# Designing a minibinder for a RimI-like enzyme

The target is the ribosomal protein S18 acetylase RimI-like enzyme from Paenibacillus.

Target sequence: MEIVPYERRYLADVAELVADLGYPIGAEETASRIAALETEDTVQTYVAVRGESGLAVGLICLRLLRALEYANPIAQVSLLVVKEEEQGVGIGQALMAFADQWAIRAGAESVVLTSGIKPERERAHAFYKRQGYAVTGYRFGKSLT

Starting binder: SIDFEKVGATEDEKEKFLELFKQFKEDAEKTGNKRKAFREFRVKLQKKLPEEKAVDLIVEVMNQYMN

Folding the sequences together gives this model.
Amino acid sequence: MEIVPYERRYLADVAELVADLGYPIGAEETASRIAALETEDTVQTYVAVRGESGLAVGLICLRLLRALEYANPIAQVSLLVVKEEEQGVGIGQALMAFADQWAIRAGAESVVLTSGIKPERERAHAFYKRQGYAVTGYRFGKSLT
Amino acid sequence: SIDFEKVGATEDEKEKFLELFKQFKEDAEKTGNKRKAFREFRVKLQKKLPEEKAVDLIVEVMNQYMN
Repeated sequence: MEIVPYERRYLADVAELVADLGYPIGAEETASRIAALETEDTVQTYVAVRGESGLAVGLICLRLLRALEYANPIAQVSLLVVKEEEQGVGIGQALMAFADQWAIRAGAESVVLTSGIKPERERAHAFYKRQGYAVTGYRFGKSLT
Repeated sequence: SIDFEKVGATEDEKEKFLELFKQFKEDAEKTGNKRKAFREFRVKLQKKLPEEKAVDLIVEVMNQYMN
């Protein structure tokens, strides 16, 4: 298994992963959104690929954030998903370790993410805590429509 | 139906696709696992056709036969 930048040859796999996360937007929309995000050099999409089959079985989206109060960037894991039948064998851990190294190379001093407070997210929350994440605050949202 | 002209597939490429697509449908029925059969189809097609044509055809199948 290796972690590589997203390429079009992984599109069907990535569209399935995005749908499994709860966003069944289809292949063309998935490709369009990745392309739009990656016009920014601070946003990158990576996949975990099985060497024998060439299938992408995991997806991670990473971005750099800057804020007035911090001298260095903050890395964000904006999306992480592993194919259900591939969970529990360390793919998620490998993607998160990759994110740490990506963030260090980019000069970031920390890595952040947000996860919903719903009960079905408890396994994900436990996973993040095992990766060294701590709850450091609340996210407040407001609809503008 | 698959639009082979839109993809620019040759007659040989169309024949390779149709053989693999038939196998996909048979495997999906036999096992009851359509997503697994589709993944195996994708792996095989990407080995037999130029990458861009294979990806285009895979997207067509996904749009018409998978959700």

All structures here, and all judgments that binding rises, falls or holds, are computed rather than measured.

## Binder helices 2 and 3

The first mutant combines R42Q in helix 2 with E51D and V55L in helix 3. Versus the starting design, our initial baseline, predicted binding is far weaker. Originally, R42 forms salt bridges with target D13 and E16, E51 pairs with target R9, and V55 rests against target R8 and R9. The mutant cannot be placed reliably on the target, and no single replacement can be blamed.

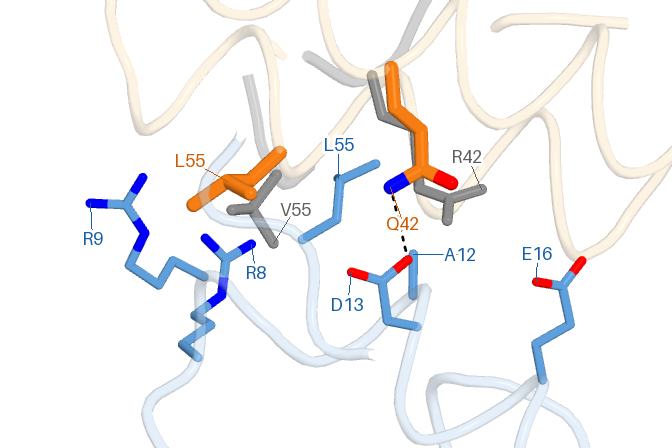
R42Q and V55L near target R8, R9, D13 and E16, with old side chains gray, new ones orange and target residues blue. The close-ups each come from a single predicted structure, whose polar contacts are dashed; the text counts only contacts that most of the models share.

With M62Y in helix 3, predicted binding stays put. The methionine lies against target A12 and A15, while tyrosine trades A12 for E16, G26 and A27. Binder V43 also loses touch with target S53. The ring seems to fit without adding anything overall.

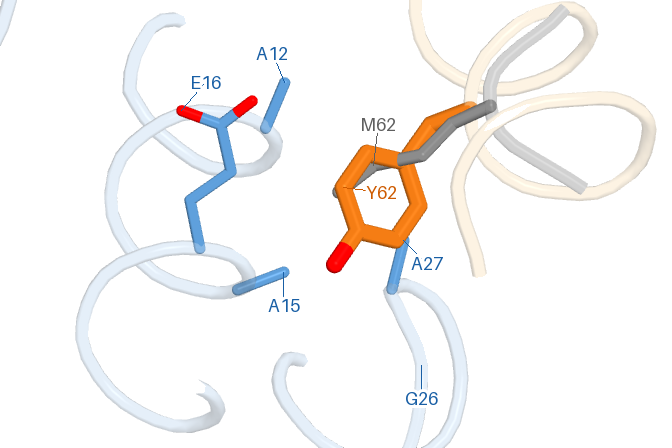
M62Y beside target A12, A15, E16, G26 and A27.

Against the baseline, the V43I mutant ties on predicted affinity. Both side chains reach from helix 2 to S53 and L55 in a target loop, so the extra carbon finds no new partner.

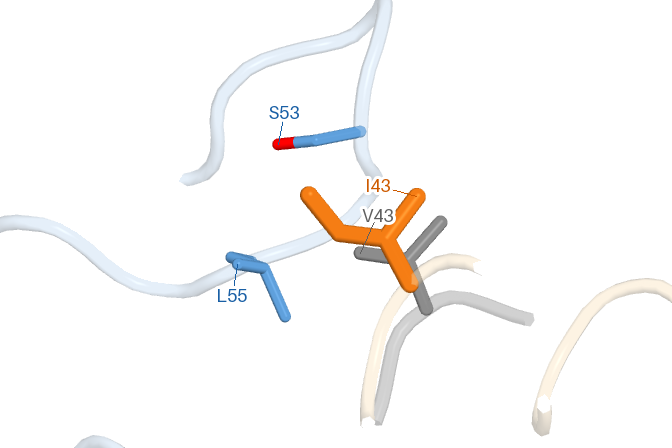
V43I beside target S53 and L55.

The binder with R35Y, E52K and M62L is predicted to underperform the baseline badly. R35, in helix 2, had salt bridges to target E16 and D20, which tyrosine cannot make. In helix 3, lysine puts a positive charge where E52 grazed target R8, and leucine replaces the methionine over target A12 and A15. The charge changes are plausible culprits, but the model finds no dependable binding arrangement to inspect.

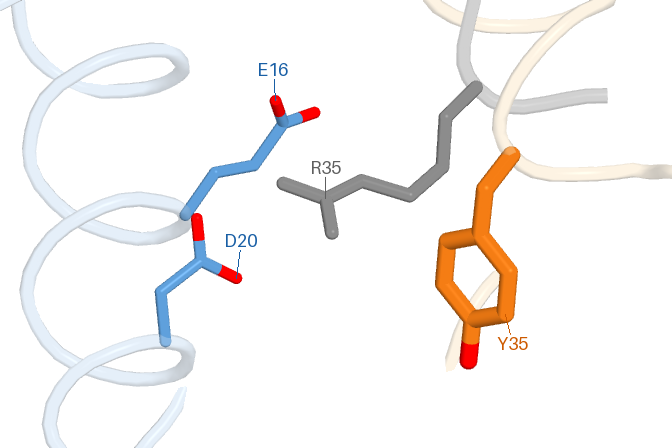
R35Y beside target E16 and D20.

On this prediction, E52L, V55P and N63S together would make binding much weaker. Along helix 3, L52 makes no lasting contact and S63 drops the asparagine's hydrogen bond to target E28. P55 still meets target R8 and R9, but proline lacks a backbone NH and may disturb the helix. The three effects cannot be separated.

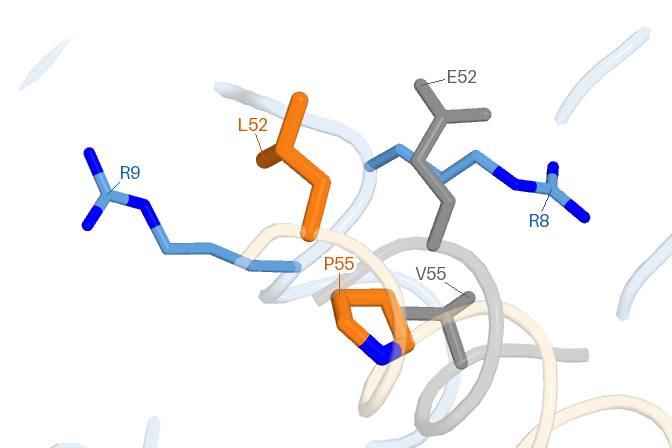
V55P and E52L near target R8 and R9.

## Around target R9

Grafting Q46Y onto helix 2 improves the predicted grip on the target. Glutamine only brushes target R9, whereas tyrosine hydrogen-bonds to its backbone, a plausible source of the gain. Binder E51 also ends up near the like-charged target E7. This mutant becomes the baseline.

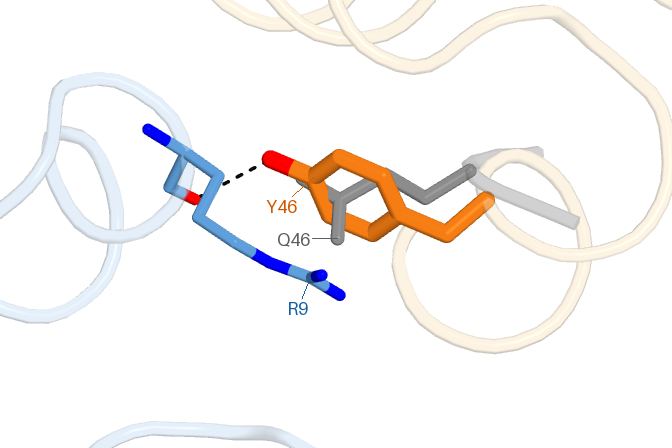
Q46Y beside target R9.

Next come Y46R, E51V and M62H. Versus the baseline, modelled binding is weaker. R46 swaps the backbone hydrogen bond for a salt bridge with target D13, and V51 gives up the salt bridge with target R9. H62 hydrogen-bonds to target E16 and the backbone of A27. New polar contacts may not repay the cost of shedding water, though the responsible replacement is unknown. Y46 stays.

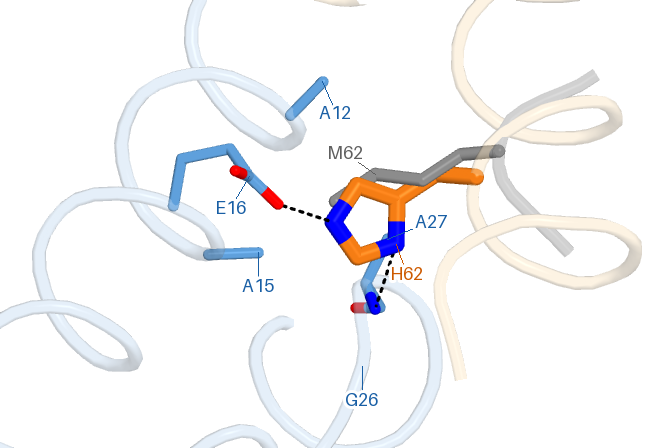
M62H among target A12, A15, E16, G26 and A27.

With R39G, Y46R and V55T, predicted binding goes up. Glycine in helix 2 sacrifices salt bridges to target E16 and E85, but removes a positive charge near target K83. This time R46 both bonds to the target R9 backbone and pairs with D13. T55 keeps valine's contacts, and binder E52 gains a salt bridge to target R8. The credit belongs to the group, and all three enter the baseline.

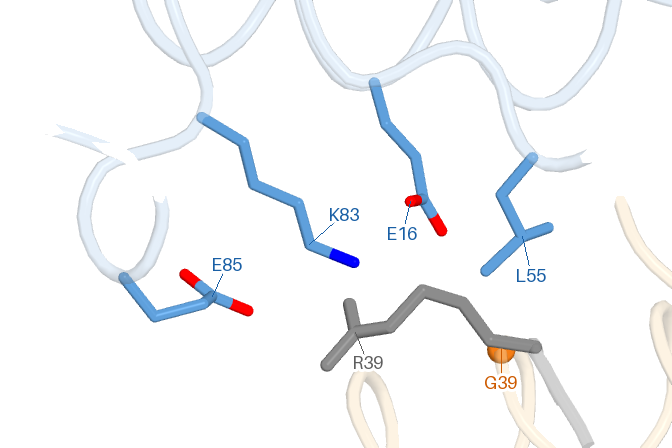
R39G near target E16, L55, K83 and E85.

## The polar contacts of both helices

Against this baseline, the T55E mutant ties on predicted affinity. Glutamate keeps the contacts with target R8 and R9 and adds hydrogen bonds to the backbone of L11 and A12. Meanwhile binder E52 loses its salt bridge to target R8, which may offset the gain. T55 is kept.

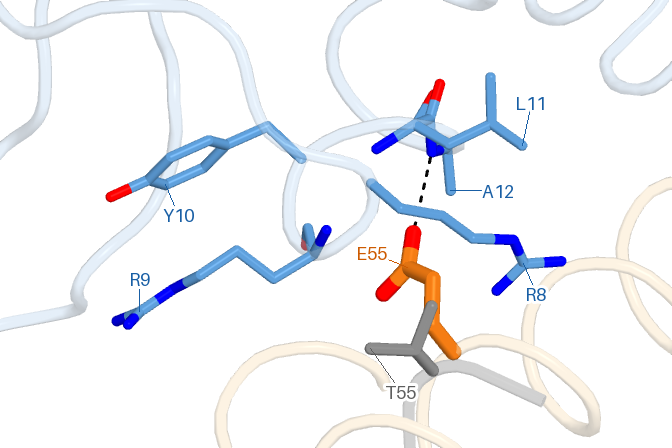
T55E beside target R8, R9, L11 and A12.

The binder with R42Q alone is predicted to match the baseline. Salt bridges to target D13 and E16 give way to a hydrogen bond with D13, and binder R35 also lets go of E16. A neutral polar side chain apparently suffices here, at least with R46 nearby to pair with D13.

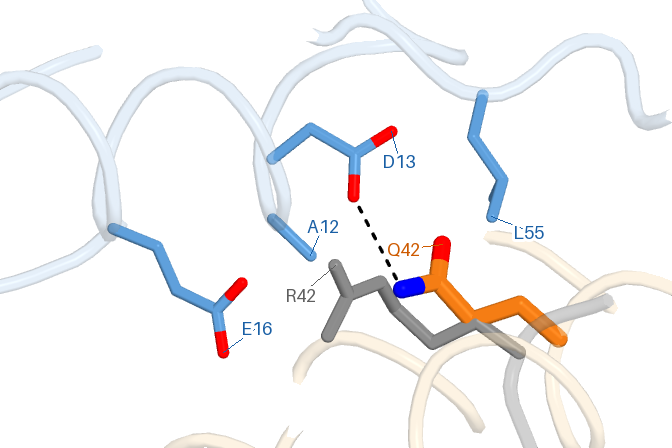
R42Q near target A12, D13, E16 and L55.

On this prediction, D56E would make binding no different. Either acid reaches from helix 3 to form a salt bridge with target R8, suggesting that length matters little here. Binder E52 and N63 lose their bonds to the target without an evident cost.

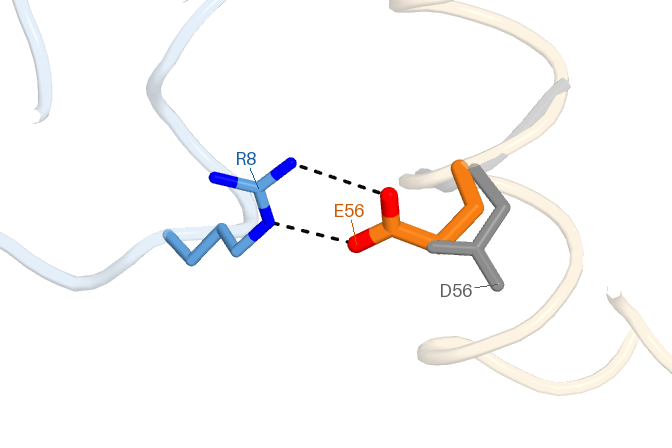
D56E beside target R8.

Grafting N63G onto the baseline leaves its modelled grip unchanged. The hydrogen bond from helix 3 to target E28 disappears, while binder V59 picks up target L11. That bond looks dispensable, perhaps because water serves the glutamate equally well. N63 remains.

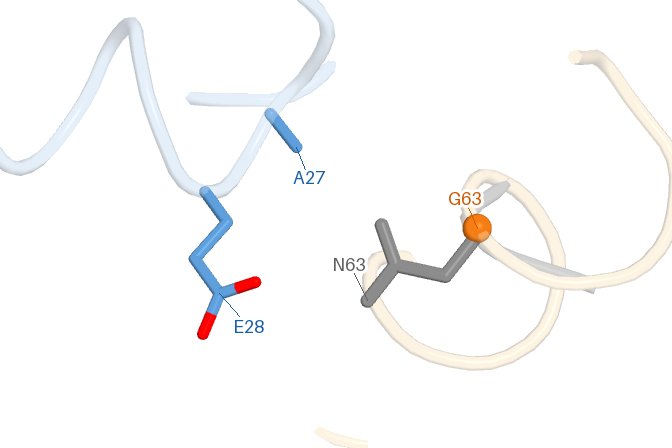
N63G near target A27 and E28.

## Facing target R9, D13 and the L55 loop

R46Y versus the baseline comes out equivalent in predicted binding. Tyrosine gives up the salt bridge with target D13, but keeps the hydrogen bond to the R9 backbone and leans on that residue. Since the two side chains tie, the earlier three-replacement gain probably owes more to R39G, V55T or both. R46 is retained.

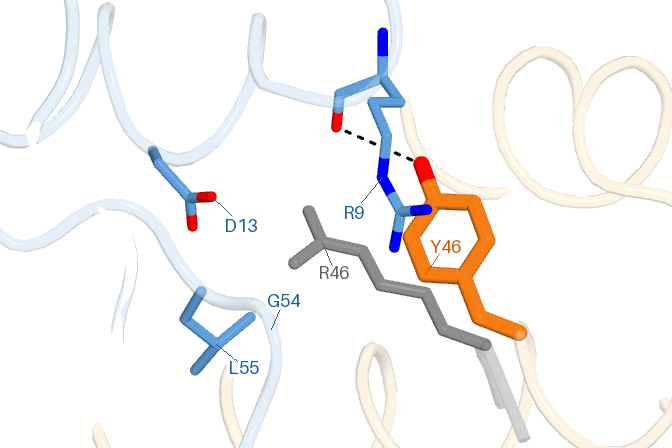
R46Y near target R9, D13, G54 and L55.

With F38W, R46E and M62G, predicted binding goes down sharply. Tryptophan enlarges a helix 2 residue that only skimmed target E16. Glutamate puts a negative charge where arginine paired with target D13, and glycine removes the side chain covering target A12 and A15. Any of these could hurt, and no trustworthy complex emerges to distinguish them.

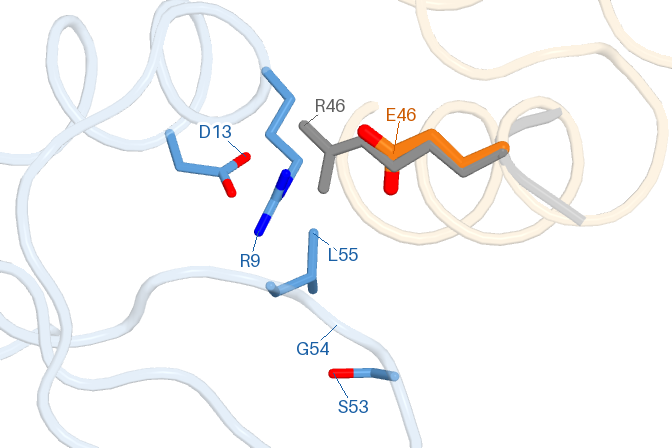
R46E, laid onto the earlier design's pose, near target R9, D13, S53, G54 and L55.

Against the baseline, the E51S mutant wins on predicted affinity. The helix 3 glutamate had a salt bridge with target R9 but also sat near target E7. Serine hardly reaches R9 and carries no charge, while binder V59 gains contact with target A27. Relief from repulsion may outweigh the lost bridge, although the earlier mutant containing uncharged V51 shows that removing this charge is no guarantee. S51 joins the baseline.

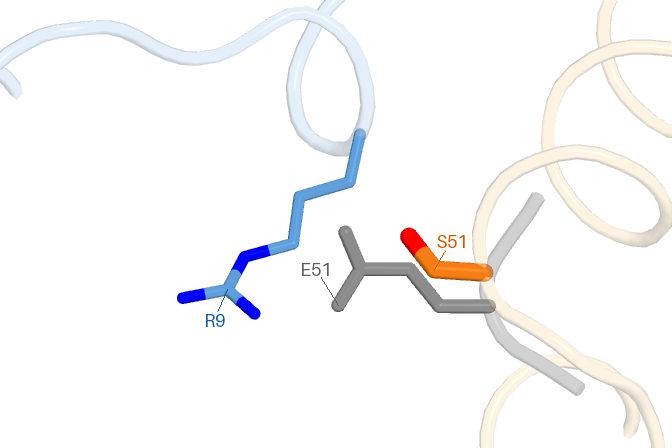
E51S beside target R9.

The binder with G39I is predicted to match the baseline. Isoleucine settles against target L55, which glycine scarcely reached, while binder V59 loses target A27. Filling this space brings no net benefit, so G39 stays.

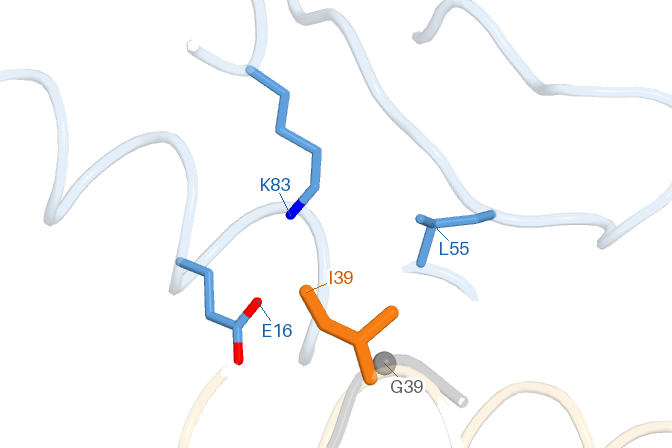
G39I near target E16, L55 and K83.

On this prediction, R46K would make binding weaker. Lysine keeps both the hydrogen bond to the target R9 backbone and the salt bridge with D13, and only the contact between binder V59 and target A27 is lost. The contacts do not really explain the drop. Perhaps the broad, flat ends of arginine and tyrosine suit this spot better. R46 stays.

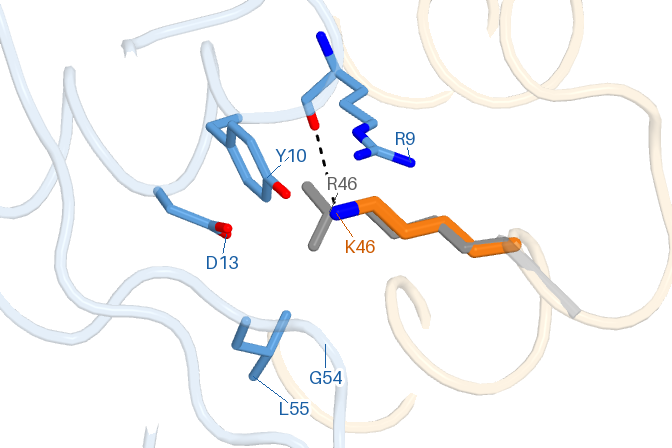
R46K near target R9, Y10, D13, G54 and L55.

## What this target wants

The best design carries R39G, Q46R, E51S and V55T. Its interface is modelled confidently, and it is predicted to bind far better than the starting binder.

Final binder: SIDFEKVGATEDEKEKFLELFKQFKEDAEKTGNKRKAFGEFRVKLRKKLPSEKATDLIVEVMNQYMN

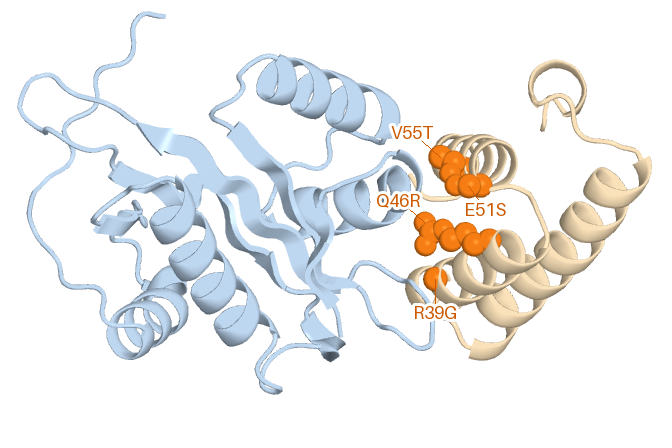
The final complex, with the target pale blue, the binder pale orange and side chains that differ from the start as orange spheres.

The predictions favor a helix 2 that presents arginines to the target's acidic stretch: R35 to E16 and D20, R42 to D13 and E16, and R46 to D13. Position 46 does best with arginine or tyrosine, each able to hydrogen-bond to the target R9 backbone, and position 42 also accepts glutamine. Valine or isoleucine suits position 43, against the target's S53 and L55 loop. Position 39, near target K83, works with uncharged glycine or isoleucine.

On helix 3, the favored pattern is serine at 51, acids at 52 and 56 facing target R8, and threonine or glutamate at 55. Nonpolar V59 and M62 cover the target's alanines, with tyrosine tolerated at 62. The hydrogen bond from N63 appears optional.

The predictions argue against lysine at 46 and glutamate at 51. Losing R35, reversing the charge at 46 or 52, proline at 55 and glycine at 62 also deserve caution, though each appears only within a combination that fares much worse. Above all, extra contacts do not reliably improve predicted binding here, and a salt bridge can be worth giving up when a like charge sits beside it.